Tuning a nanobody against a ferric uptake regulation protein

The starting design is a 124-residue nanobody that sits against a Xanthomonadales ferric uptake regulation protein, mainly through CDR3. Every structure and outcome here is computed, with each effect judged by comparing predicted interfaces, so none of it is measured.

Target: MHCTHPEHDHASADLLGSLEKACAERGLRLTEIRRRVFELVAADSRPVKAYDLLEKVGRQGSGPAAPPTVYRALDFLMRNGFVHRLETLNAYVPCPHPEATDHGSQFLICEQCQETLELDAEGVADRLRTQAKEQGFKPHRHTIEVYGLCARCSQAR

Starting nanobody: EVQLVESGGGLVQPGGSLRLSCAASGRTISGYIMGWYRQAPGKGRELVAGISGYGGSTGYADSVKGRFTISRDNAKNTLYLQMNSLRPEDTAVYYCAFSKIRSRSATYVVADYWGQGTLVTVSS

Numbering is sequential along each chain, not an antibody scheme. CDR3 runs beside a target strand, pairing the backbones of K100 and R102 with target D120 and E118, while R104 reaches target D44, S45 and P94. In CDR1, R27 and Y32 also engage target D120. Y54 in CDR2 rests on target L15 and P96, and framework L47 on target M1. Each step modifies the baseline, meaning the best design so far.

1. With T28S and I101Y in place, the binder is predicted to underperform the baseline. In CDR1, T28 has no lasting contact, while I101 in CDR3 lies against target L117. The variant has no reliable pose, and the swaps can't be separated here.

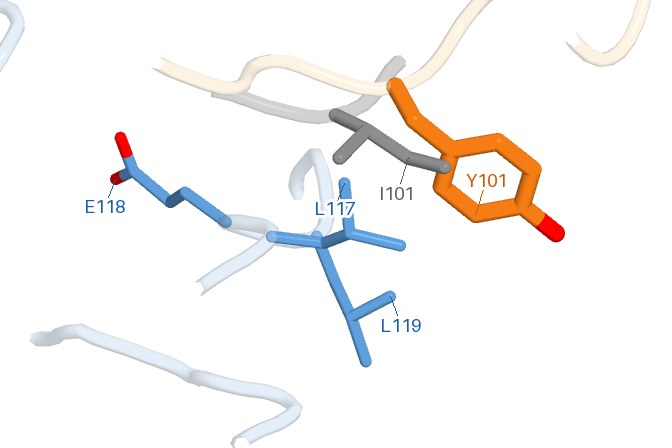
I101Y near target L117, E118 and L119, with the old side chain gray, the new one orange and target residues blue. Each close-up shows one of several predicted models, with close polar atoms joined by dashes; the text goes by what most predictions agree on, which may be fewer bonds.

2. Under R102Q, interaction with the target is expected to be disfavored. R102 adds a salt bridge to its backbone pairing with target E118. Glutamine can't supply that charge, which may be why no dependable pose emerges.

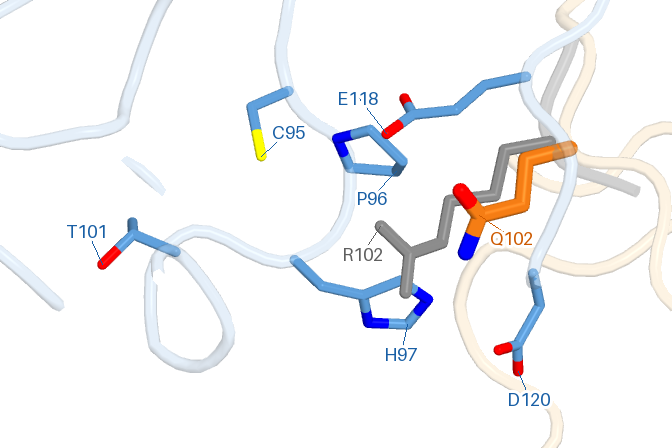
R102Q near target H97, E118 and D120.

3. Now I101Y alone. Predicted outcome: loss of affinity. The pose is again uncertain, so this swap does harm without T28S. A bulky, polar-tipped ring probably fits against target L117 less well than a compact aliphatic group.

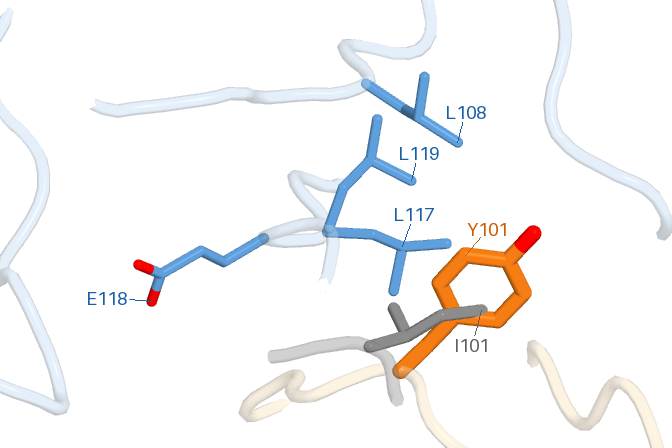
I101Y near target L108, L117 and L119.

4. S57G appears inconsequential for predicted binding. This CDR2 serine only grazes target C3 and P6, so glycine gives up little. R102 picks up contact with target H97, but the starting design remains the baseline.

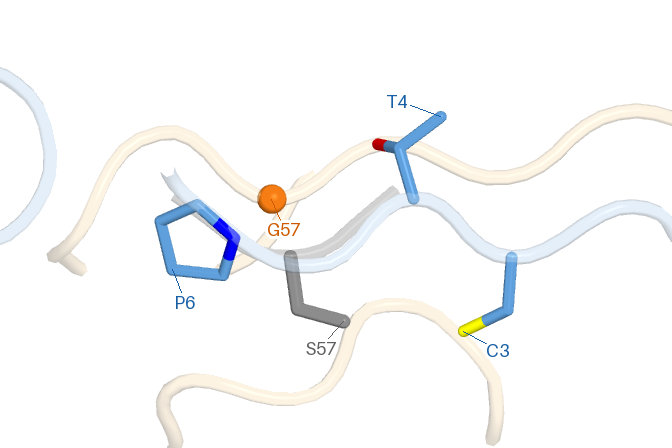
S57G near target C3, T4 and P6.

5. With R27K and R104N, the binder falls below the baseline in the model. R27 salt-bridges target D120, and R104 hydrogen-bonds to the target D44 backbone. Both replacements are shorter and might miss those partners, but there is no trustworthy pose to check.

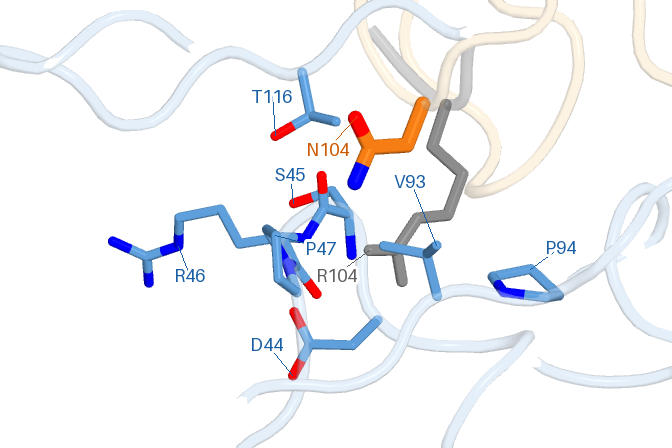
R104N near target D44, S45 and P94.

6. Under R104I, predicted binding suffers. No clear pose forms. Isoleucine offers hydrophobic surface, but its side chain can't donate a hydrogen bond to the backbone around target D44, a plausible cost.

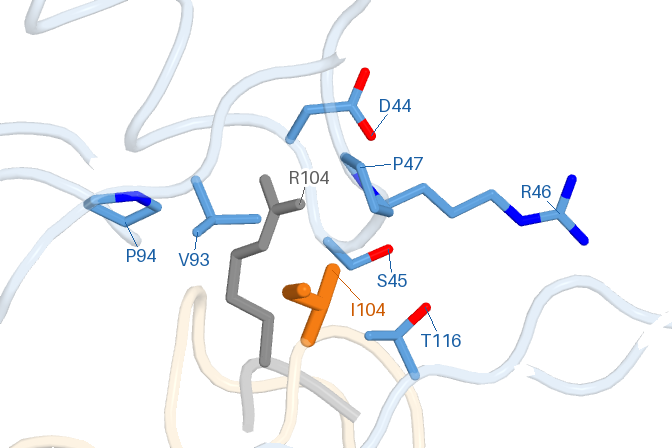
R104I near target D44, S45 and P94.

7. Next is K100R. Predicted outcome: gain of affinity. The backbone pairing with target D120 survives, and arginine adds a salt bridge to target E122, probably thanks to its longer reach and broader charged tip. Elsewhere, G55 gains a hydrogen bond to target D14 and S103 loses one to target T116. This becomes the baseline.

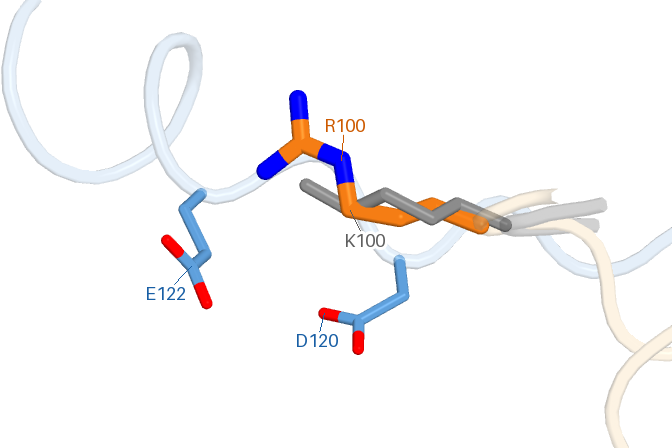
K100R near target D120 and E122.

8. T58Y, R104T and S105T together appear beneficial to predicted binding. CDR2 position 58, previously without a steady partner, now pairs backbones with target T4 and leans on it. T104 keeps arginine's contact with target L15 and its hydrogen bond to the A42 backbone, gives up those to D44 and S45, and nestles against A42 and P96. T105 trades a hydrogen bond to target E115 for packing along target A43 to S45.

Y54 also gains a backbone hydrogen bond to target S12, and I101 reaches target L119, though the G55 bond goes. All three swaps carry forward and share the credit.

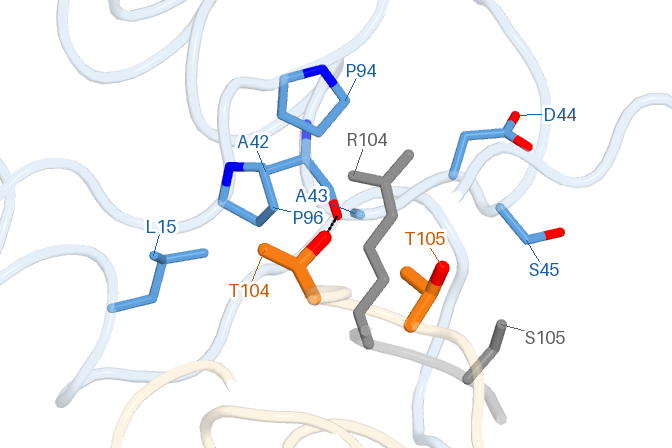
R104T and S105T near target L15, A42 to S45, and P96.

9. With G56Y, the binder is predicted to fall far below the baseline. This CDR2 glycine only brushes target P6 and S12. Tyrosine presses on target A11, S12 and L15, but the pose shifts, costing Y54 its bond to target S12 and L47 its contact with target M1. The ring likely needs more room than this spot offers.

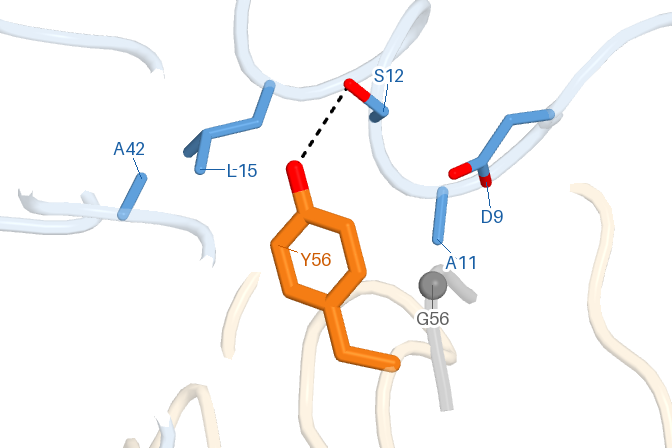
G56Y near target A11, S12 and L15.

10. Under I33A, Y54F and S57T, binding is expected to be strongly disfavored. I33 in CDR1 skims target L117, Y54 lies on target D14 and L15, and S57 now touches target H5. The variant has no credible pose. Y54 bonds to target S12 through its backbone, so the missing hydroxyl isn't an obvious explanation.

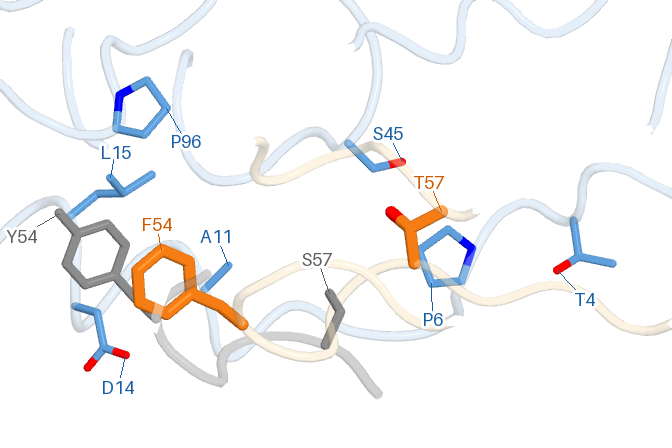
Y54F and S57T near target T4, P6, D14 and L15.

11. Now Y54D, S57Q and S103R. Predicted outcome: a large loss of affinity. No pose is convincing. Aspartate replaces a ring with a negative charge near target D14, a likely problem. Larger side chains at 57, by target H5, and at 103, which skirts target P96, T116 and L117, could contribute too.

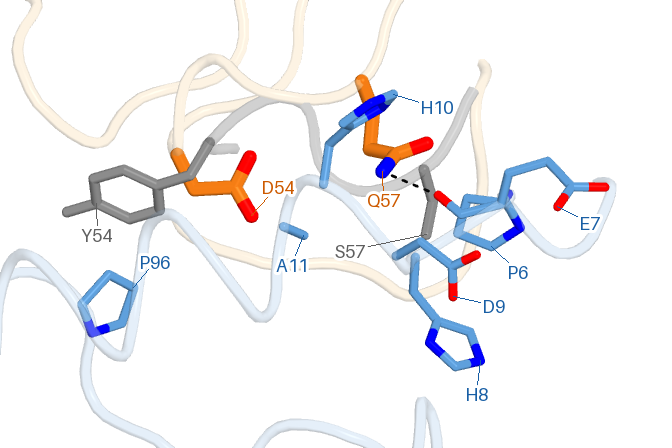
Y54D and S57Q near target P6, A11 and P96.

12. I101L with A106S appears to help predicted binding. Leucine covers target L117 and L119 as isoleucine did, while CDR3 position 106 goes from resting on target E115 to hydrogen-bonding with it. A hydroxyl suits that carboxylate, though neither swap is tested alone. Both join the baseline.

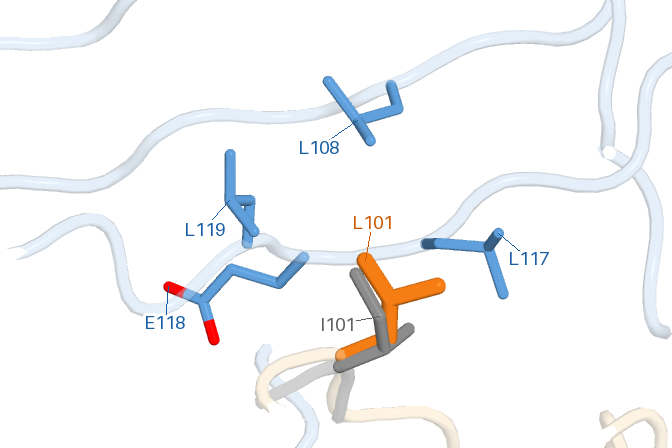
I101L near target L108, L117 and L119.

13. With Y54L, G56D and S106I, the modeled binder badly underperforms the baseline. It finds no reliable pose. Possible causes are losing the ring that spans target D14, L15, S18 and P98, crowding position 56, and removing the hydroxyl that bonds to target E115.

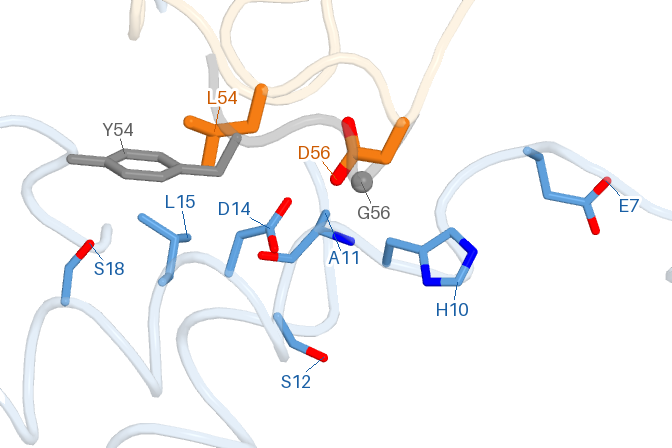
Y54L and G56D near target S12, D14, L15 and S18.

14. Under Y58T, R100K and S106G, the predicted interaction is much weaker. The original residues engage target T4, E122 and E115 respectively, and the variant's placement is uncertain. Step 7 makes lysine a suspect, but all three may matter.

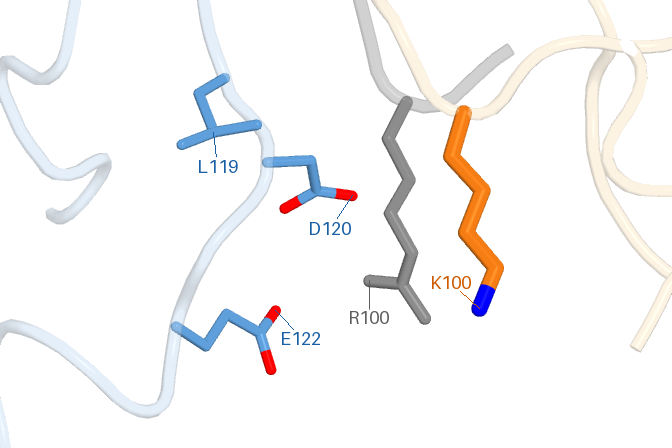
R100K near target L119, D120 and E122.

15. Next come R100K, L101F and T104R. Predicted outcome: a steep drop in affinity. K100 touches target L119 but loses both the D120 backbone pairing and the E122 salt bridge. F101 adds target L108, and R104 bonds to the target A42 and D44 backbones, while Y54 loses target S12, D14 and S18. The new contacts apparently don't repay the lost ones.

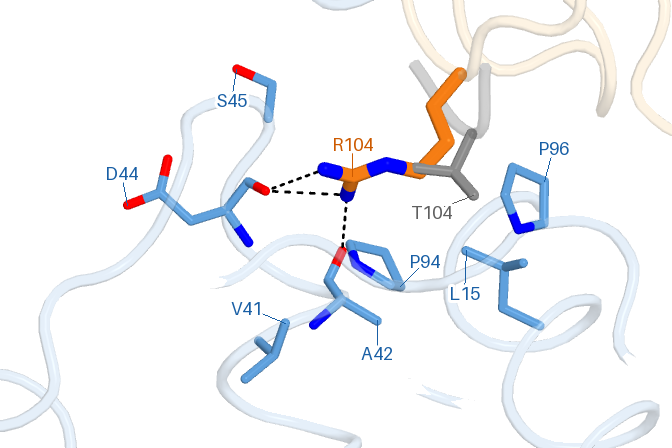
T104R near target L15, A42, D44 and P94.

16. G56H with Y113R appears highly detrimental to predicted binding. Histidine reaches target H8, A11 and S45, but Y54 loses target S12 and D14, and T104 no longer packs against target A42. CDR3 position 113 merely loses a glancing touch on target E122. The resemblance to step 9 points toward crowding at 56.

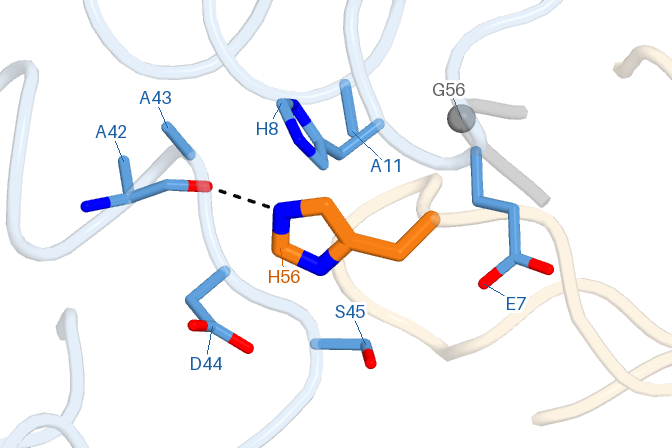
G56H near target H8, A11 and S45.

17. With Y32H, Y58S and Y113G, the binder roughly matches the baseline in the model. H32 preserves the hydrogen bond and packing at target D120, S58 keeps a backbone bond to target T4, and Y113 has little contact to lose. Framework Y60 loses its backbone pairing with target H2, while T105 gains target D44. These tyrosines seem replaceable, but the baseline stays.

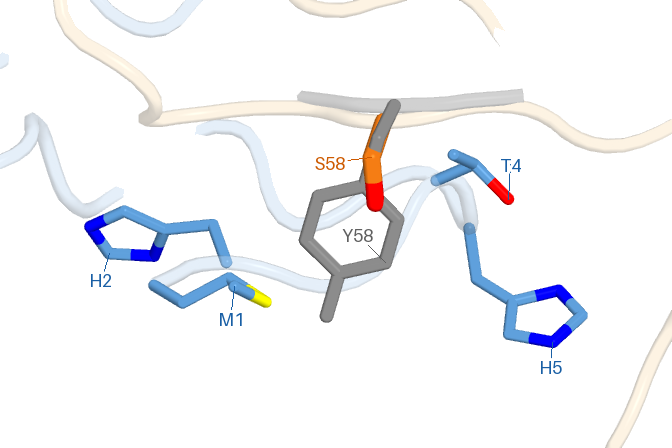
Y58S near target H2, T4 and H5.

18. Under Y58T and T105G, binding is predicted to be heavily disfavored. T58 retains a backbone bond to target T4, but glycine gives up threonine's packing on target A43 and S45. T104 loses its packing on target A42, and Y54 loses target S12 and S18. Since serine is tolerated at 58 in step 17, a loosened CDR3 is a reasonable suspect, though threonine may contribute.

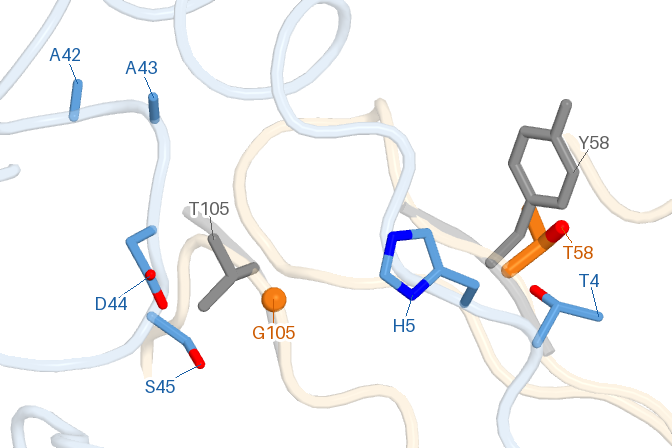
Y58T and T105G near target T4, A43 and S45.

The best design is the one from step 12, carrying T58Y, K100R, I101L, R104T, S105T and A106S. Its interface is confidently modeled, and it is predicted to bind far better than the start.

Final nanobody: EVQLVESGGGLVQPGGSLRLSCAASGRTISGYIMGWYRQAPGKGRELVAGISGYGGSYGYADSVKGRFTISRDNAKNTLYLQMNSLRPEDTAVYYCAFSRLRSTTSTYVVADYWGQGTLVTVSS

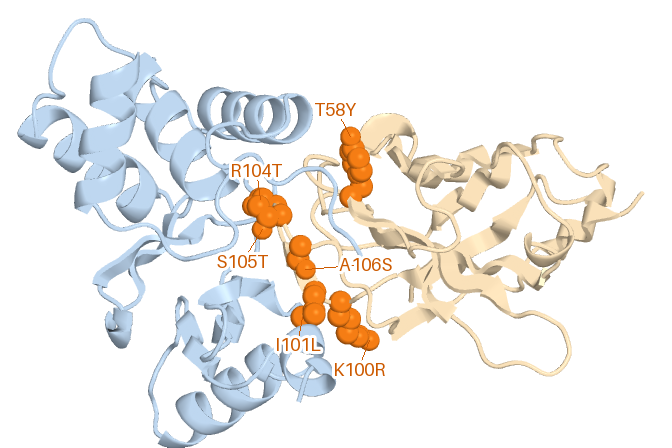
The final complex, with the target pale blue, the binder pale orange and side chains that differ from the start as orange spheres.

So what does this target want? The predictions favor a CDR3 that pairs backbones with the target strand and meets its acidic E118, D120 and E122 with arginines at 100 and 102, supported by R27 and a hydrogen-bonding ring at 32. They favor leucine or isoleucine at 101, against target L117 and L119. Small hydroxyl residues suit 104 to 106, with threonines by target A42 to S45 and serine at target E115, although that evidence comes from combined swaps. Y108, never varied, adds contact with target A151, R152 and Q155.

In CDR2, the models favor tyrosine at 54 over the helix around target L15, glycine at 56, and backbone bonding from 58 to target T4. Avoid bulk at 56, aromatics at 101 and loss of charge at 102, and be wary of swaps that gain contacts while pulling Y54 away from target S12.